# Refining a minibinder against a bacterial tyrosine phosphatase

The binder covers a patch of loops and short helices on a protein-tyrosine-phosphatase from the Terrabacteria group. This surface mixes exposed aromatic rings, prolines and a methionine with charged side chains and accessible backbone.

Target sequence: MVADRIRILFVCHGNICRSTMAQCVLQHMVDERGLSGRFTIDSAATTNEEIGMPIYPPAREKLRAEGVPIVAHRARKIQAGEQDGWTHIVCMDEENVRHLRRILGPENCGKVRKLLSYVGEEGDVADPWYTGDFDATYDDVVRGCAAFLENELS

Starting binder, 67 residues: SEERRRELERRMERRMEAFKRRFREYRERQARKGASREEMEELRRIYRRMKENFEQYLEDFMEEQLQ

Here is the predicted structure of the unmutated complex.
Amino acid sequence: MVADRIRILFVCHGNICRSTMAQCVLQHMVDERGLSGRFTIDSAATTNEEIGMPIYPPAREKLRAEGVPIVAHRARKIQAGEQDGWTHIVCMDEENVRHLRRILGPENCGKVRKLLSYVGEEGDVADPWYTGDFDATYDDVVRGCAAFLENELS
Amino acid sequence: SEERRRELERRMERRMEAFKRRFREYRERQARKGASREEMEELRRIYRRMKENFEQYLEDFMEEQLQ
């Protein structure tokens, strides 16, 4: 019998760069492997700053340059209690962790991990909002998503 | 409508103000952590580029919403 469905929510500050890129990248990876029926992949923000906005164009252009399809998505904020609907909540940096603890309550964050922890790293996926470096962000997202997928399929 | 347009304009103005505040706060934190003069100059170049991109992003969104 097939294992339980994996329901993963990617989270970042605004849900227009990092978490949206991760959603697109992981969706592409599972689609290419014929695994889309086993995964539900979405993304959300920890803030309401960009609700309703589409993926930020430099992030979109990076994905297009790498041949990664863009999922249809608009920024939304994670809601208290939403954690019950996900098997994994994967965020990008320590700010996200702090915000998630406030939104969900500390005892409800057992499913929360930073993306690069799947690679065995303690660091963050740097916010391209401040670095201007969408290549570096993409590389971190791909590394994390690949490691996540390897972890879940083994 | 004229009311819809003005509401969207106010929301976009607030988003632009938030963008500027967040970037200013970020730069202040990097300075407190001992960022070099060269690093601070790079942050200013990044800010200018990202501001232009964000302005266009907001303008495109407004046009979409008003169609």

Two binder helices lie across the patch. The first runs past target Glu49 toward Trp129 and Tyr130, while the second reaches from target Thr131 across Tyr56 and Met53 to Arg74.

All structures and outcomes here come from computer prediction, not from experiment. Each variant is compared with the reference, the best design up to that point. Changes are always to the binder.

## Glu64 to Leu

Glu64, on the second helix, forms a salt bridge with target Arg74. With leucine here, the variant underperforms in silico. Leu64 finds no steady partner, so the lost charge pair is a plausible cause, and the starting design remains the reference.

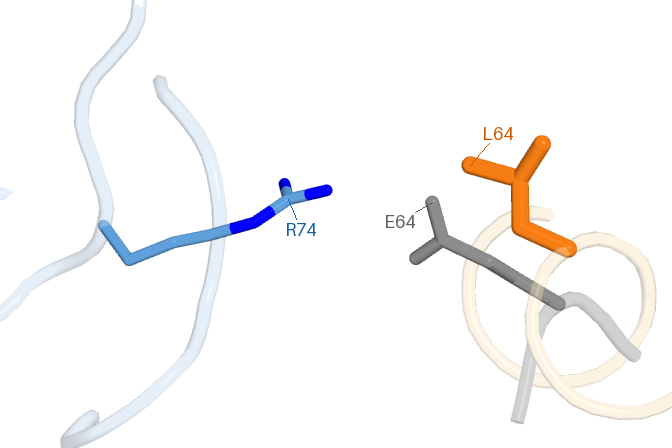
Glu64 to Leu near target Arg74, with the old side chain in gray, the new one in orange and the target in blue. Here and below, any dashes link polar atoms that lie close in one sampled model; the text goes by what most predictions agree on, which may be fewer bonds.

## Ile46 to Met

Ile46, also on the second helix, rests against target Thr131. Methionine is predicted to be strongly deleterious and is dropped. It reaches target Thr131 and Gly132, but binder Phe23 loses contact with target Tyr130. The longer, unbranched chain may disturb the neighboring packing.

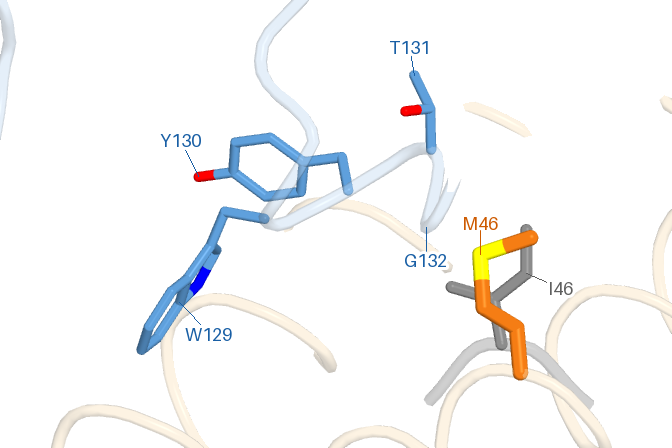
Ile46 to Met beside target Tyr130, Thr131 and Gly132.

## Ile46 to Val

Valine shortens the same Thr131-facing side chain by one carbon. The change is predicted to be neutral, so isoleucine stays. Val46 still meets target Thr131, suggesting that a compact, β-branched residue suits this spot.

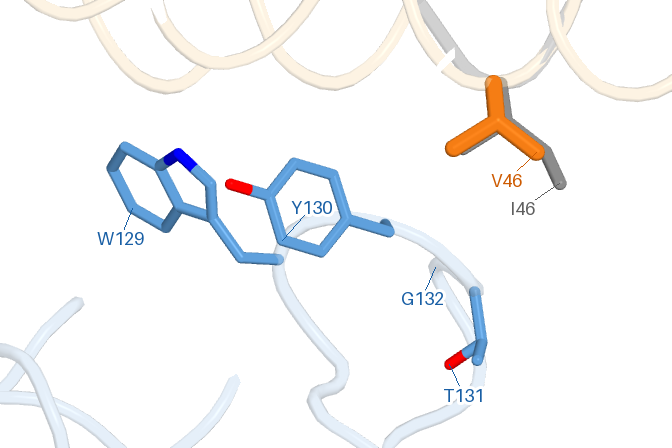
Ile46 to Val beside target Tyr130, Thr131 and Gly132.

## Met50 to Gln

Met50, midway along the second helix, lies against target Tyr56, Trp129 and Phe134, and its backbone hydrogen-bonds to Tyr56. The glutamine variant outperforms in silico and becomes the reference.

Gln50 gives up Phe134 but keeps the backbone bond and the Trp129 contact. It adds hydrogen bonds to target Tyr56 and to the backbone of Pro128 and Trp129. Its amide probably satisfies polar groups among the rings that methionine could only cover.

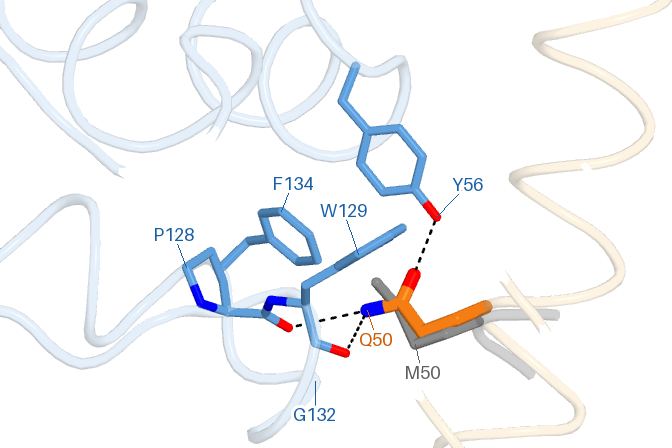
Met50 to Gln among target Tyr56, Pro128, Trp129 and Phe134.

## Tyr26 to Leu

Tyr26, on the first helix, leans on target Tyr130. Leucine is predicted to be deleterious and is set aside. It still touches Tyr130, but binder Ile46 no longer does, and binder Gln50 loses its backbone bond to target Tyr56. The broader ring may help seat both helices.

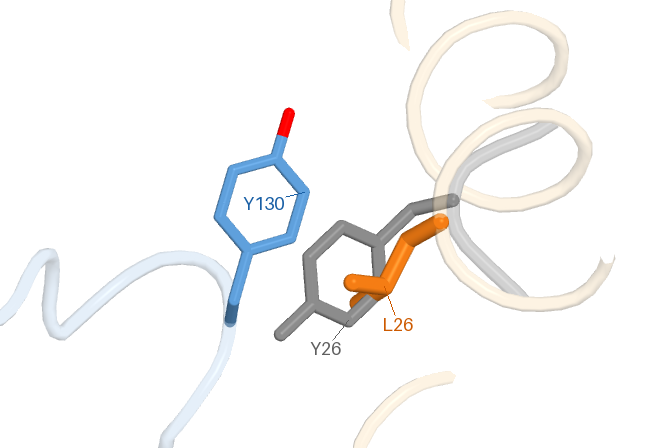
Tyr26 to Leu against target Tyr130.

## Gln30 to Leu

Farther along the first helix, Gln30 has no lasting contact with the target. Leucine makes no appreciable difference in silico and is not kept. It too stays clear of the target, which likely explains the indifference.

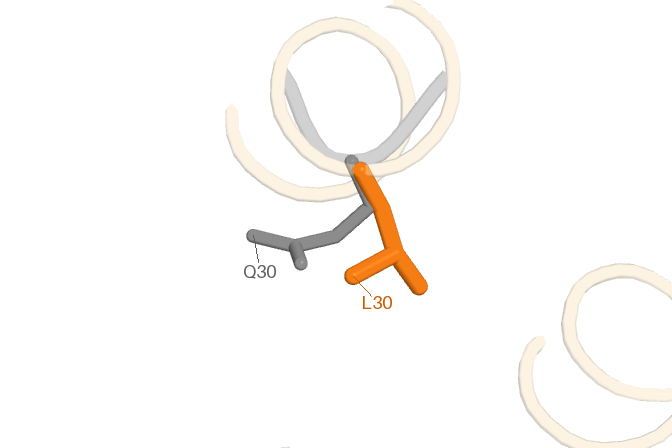
Gln30 to Leu, with no target residue close enough to draw.

## Phe61 to Tyr

Phe61, on the second helix, covers target Met53 and Pro54. Adding a hydroxyl is predicted to be neutral, leaving the reference unchanged. Tyr61 retains Met53 but not Pro54, so that proline contact appears dispensable.

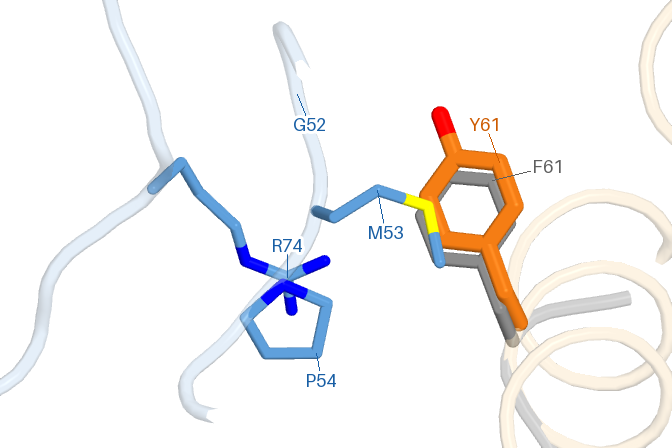
Phe61 to Tyr near target Met53 and Pro54.

## Leu43 to Ser

Leu43, early in the second helix, only grazes target Tyr130. The serine variant performs on a par with the reference in silico and is not adopted. Ser43 has no stable target contact, suggesting that the leucine contributes little.

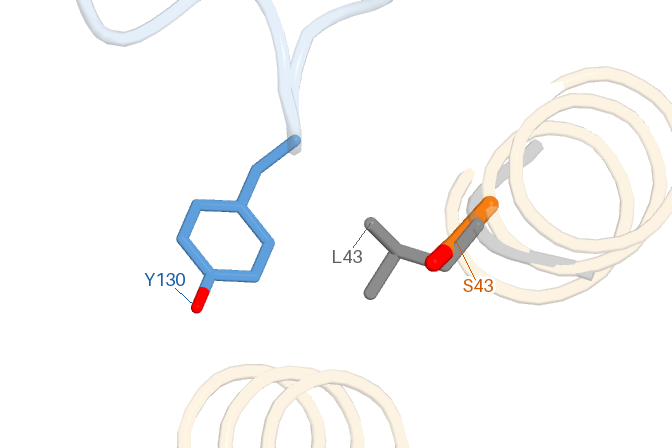
Leu43 to Ser near target Tyr130.

## Phe23 to Ile and Tyr57 to Leu

In the reference, Phe23 on the first helix contacts target Trp129 and Tyr130. Tyr57 on the second nestles among target Ile16, Met53, Pro54, Tyr56 and Pro57, hydrogen-bonding to the Pro54 backbone. Replacing both is predicted to be strongly deleterious, and neither change is kept.

Ile23 holds only Trp129, while Leu57 loses Ile16 and the hydrogen bond. Binder Phe54 also comes away from target Trp129. Smaller aliphatic chains probably fill these spaces poorly, though the loss cannot be divided between the changes.

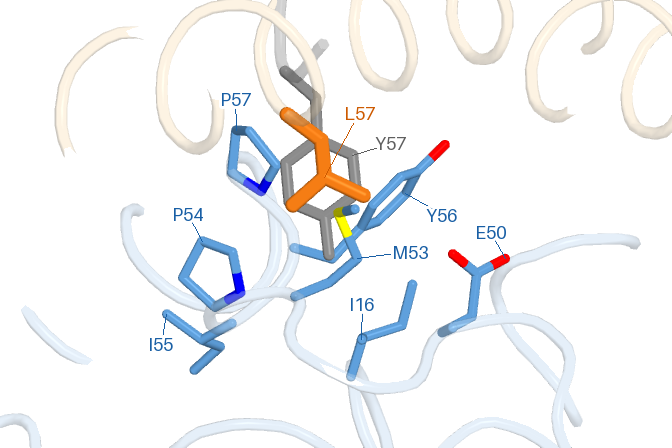
Tyr57 to Leu among target Ile16, Met53, Pro54, Tyr56 and Pro57.

## Gln50 to Asp and Phe54 to Tyr

Gln50 hydrogen-bonds to target Tyr56, Pro128 and Trp129, and Phe54, one turn along, sits against Trp129. Together the changes are predicted to be neutral, and the reference stands.

The shorter Asp50 merely brushes the target, whereas Tyr54 keeps Trp129 and gains a hydrogen bond to target Glu50. A gain at one position may offset a loss at the other, but neither change is tested alone.

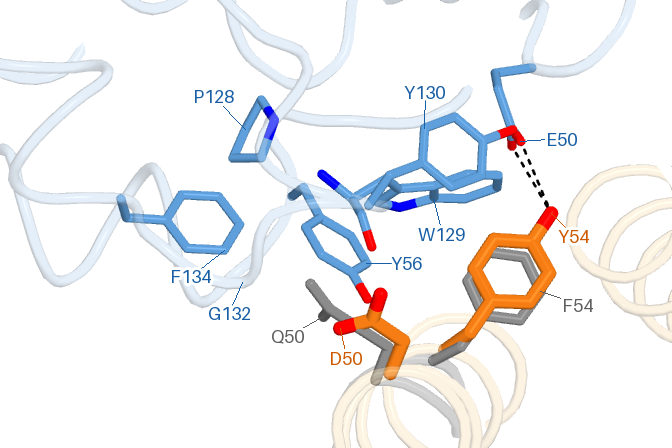
Gln50 to Asp and Phe54 to Tyr near target Glu50, Tyr56 and Trp129.

## Phe23 to Leu

Phe23, which spans target Trp129 and Tyr130, now changes by itself. The variant underperforms in silico, so phenylalanine stays. Leu23 reaches only Tyr130, and binder Ile46 slips off that ring. Like isoleucine before it, leucine seems too small to bridge both aromatics.

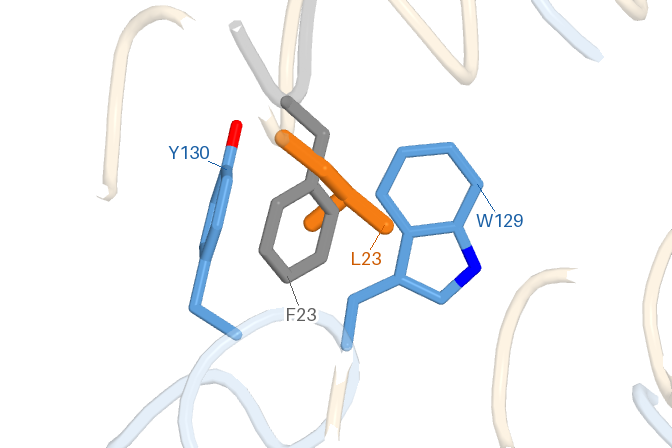
Phe23 to Leu beside target Trp129 and Tyr130.

## Gln50 to Ile

Isoleucine replaces the amide that bonds to target Tyr56 and the Pro128–Trp129 backbone. This variant underperforms by a wide margin in silico and is discarded. Ile50 touches Trp129 but makes none of those bonds, and binder Arg15 loses its hold on target Ile51 and Met53. A branched, nonpolar chain may both crowd the site and leave its polar groups unpaired.

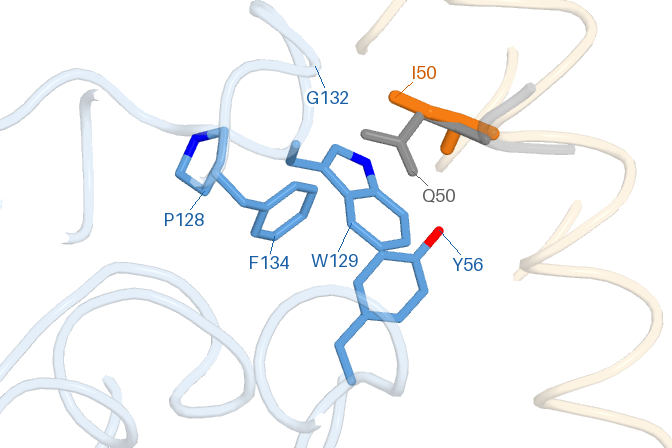
Gln50 to Ile among target Tyr56, Pro128 and Trp129.

## Phe61 to Gln

Here a polar chain replaces the ring lying over target Met53 and Pro54. The predicted effect is neutral, and Phe61 remains. Gln61 preserves both contacts and hydrogen-bonds to target Arg74, suggesting that aromaticity is optional at this position.

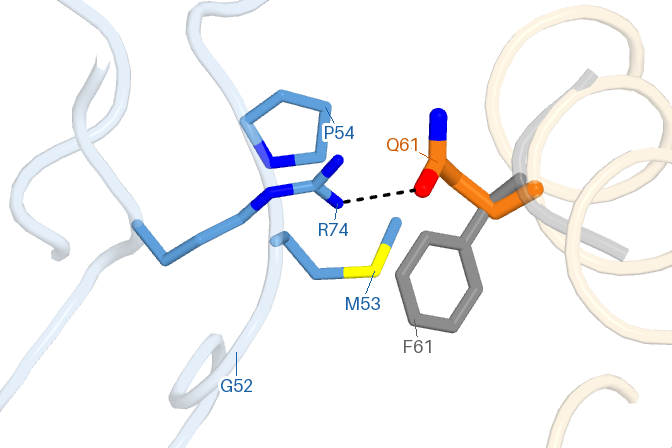
Phe61 to Gln near target Met53, Pro54 and Arg74.

## Arg22 to Glu and Glu64 to Leu

Arg22, on the first helix, pairs with target Glu49, hydrogen-bonds to His13 and touches Trp129. Glu64 pairs with target Arg74. In silico the double variant matches the reference, which is retained.

Glu22 sits near the like charge of target Glu49 but hydrogen-bonds to Trp129, and Leu64 again lacks a partner. Binder Arg15 now forms a salt bridge with target Glu49, which may compensate. The contacts do not fully explain the result, and the earlier cost of Leu64 may depend on context.

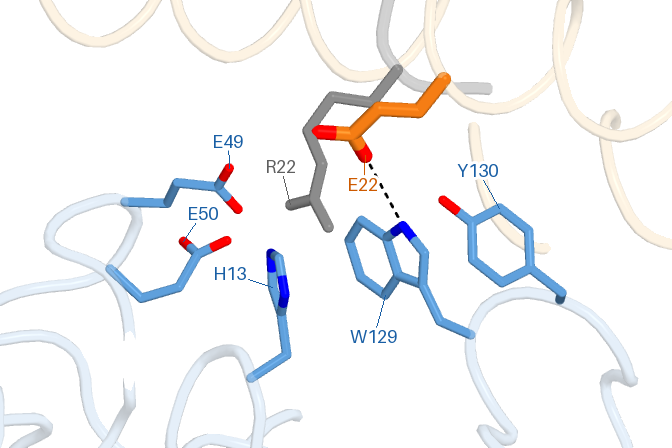
Arg22 to Glu near target His13, Glu49 and Trp129.

## Leu43 to Gln and Phe61 to Val

Leu43 skims target Tyr130, while Phe61 lies on target Met53 and Pro54. This pair is predicted to be neutral and is not carried forward. Gln43 hydrogen-bonds to the Tyr130 backbone, and Val61 keeps the contacts of phenylalanine. The result fits the tolerance already seen at both positions.

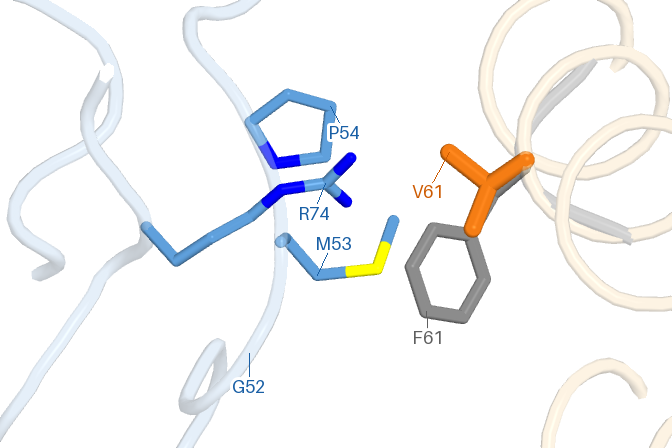
Phe61 to Val near target Met53 and Pro54.

## Arg22 to Leu and Phe54 to His

Arg22 engages target His13, Glu49 and Trp129, and Phe54 also contacts Trp129. The combined change is predicted to be deleterious, so both original residues stay.

Leu22 keeps only Trp129. His54 leaves that ring and hydrogen-bonds to target Tyr56, while binder Gln50 loses its own bonds to Tyr56. Lost polar contacts at 22, competition for Tyr56, or both could be responsible.

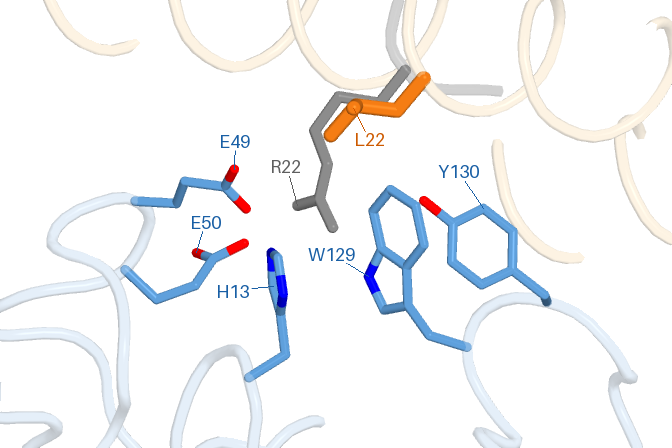
Arg22 to Leu near target His13, Glu49 and Trp129.

## Ala18 to Asn and Phe61 to Tyr

Ala18, on the first helix, makes no steady contact with the target, and Phe61 covers target Met53 and Pro54. The variant outperforms in silico, and both changes enter the reference.

Asn18 reaches target Glu49 and hydrogen-bonds to it, while Tyr61 again rests on Met53. Since Tyr61 alone was neutral on the same reference, the gain probably comes from the asparagine, whose amide can donate to a carboxylate that alanine cannot reach.

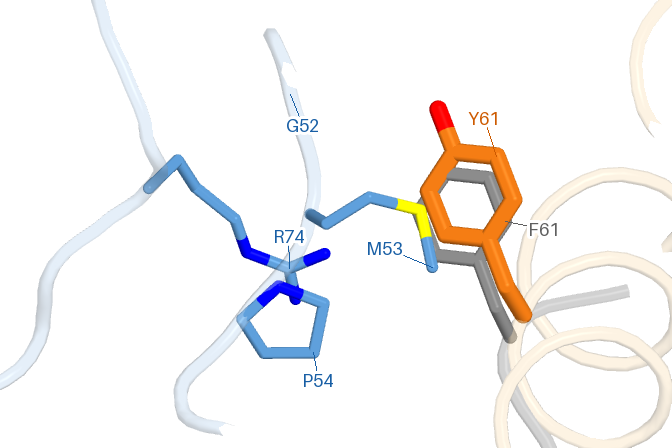
Phe61 to Tyr near target Gly52, Met53 and Pro54.

## Asn53 to Tyr

Binder Asn53, on the second helix, touches target Pro58. Tyrosine leaves the prediction essentially unchanged and is not kept. It contacts the same proline and nothing new, so its extra bulk apparently goes unused.

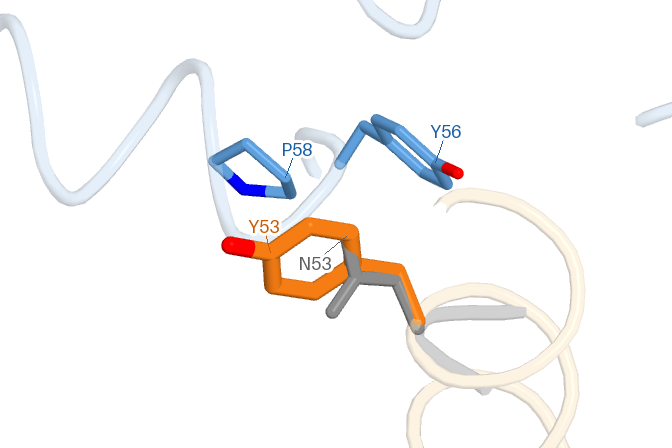
Asn53 to Tyr near target Tyr56 and Pro58.

## Asn53 to Ile

Isoleucine now replaces the asparagine facing target Pro58. The change is predicted to be beneficial, giving a new reference.

Ile53 fits against both Pro58 and target Tyr56, and its compact hydrophobic shape probably suits the space between those rings. Elsewhere, binder Arg22 gains a salt bridge with target Asp127, although binder Gln50 loses its backbone bond to Tyr56.

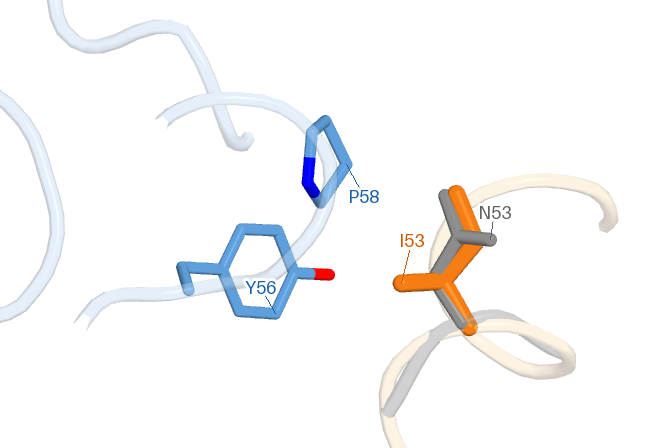
Asn53 to Ile against target Tyr56 and Pro58.

## The resulting design

The best design carries Ala18 to Asn, Met50 to Gln, Asn53 to Ile and Phe61 to Tyr. It far outperforms the start in silico, and its interface is predicted with confidence.

Final sequence: SEERRRELERRMERRMENFKRRFREYRERQARKGASREEMEELRRIYRRQKEIFEQYLEDYMEEQLQ

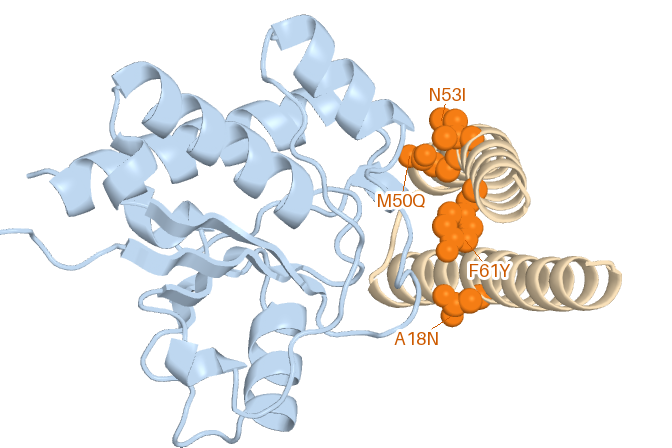
The whole final complex, with the target in pale blue, the binder in pale orange and the changed side chains as orange spheres.

## What this target wants from a binder

The predictions favor an aromatic cluster around target Trp129 and Tyr130, supplied by binder Phe19, Phe23, Tyr26 and Phe54, with a compact branched residue at 46 beside target Thr131. Binder Tyr57 fills the space by target Ile16 and Pro54, and isoleucine at 53 covers target Tyr56 and Pro58. The case for Phe54 and Tyr57 rests on contacts and paired changes, and Phe19 is never varied.

They also favor well-placed polar groups: glutamine at binder position 50 for target Tyr56 and the Pro128–Trp129 backbone, and probably asparagine at 18 for target Glu49. Binder Arg15 and Arg22 engage the region around that glutamate, and Glu64 meets target Arg74, though the salt bridges at 22 and 64 are not essential in every context.

Binder positions 30, 43 and 61 tolerate the substitutions tried. The predictions argue against replacing the rings at 23 or 26 with leucine, lengthening 46 to methionine, or putting isoleucine at 50. Hydrophobic side chains appear to help where their shape fits and they leave the target's polar groups with partners.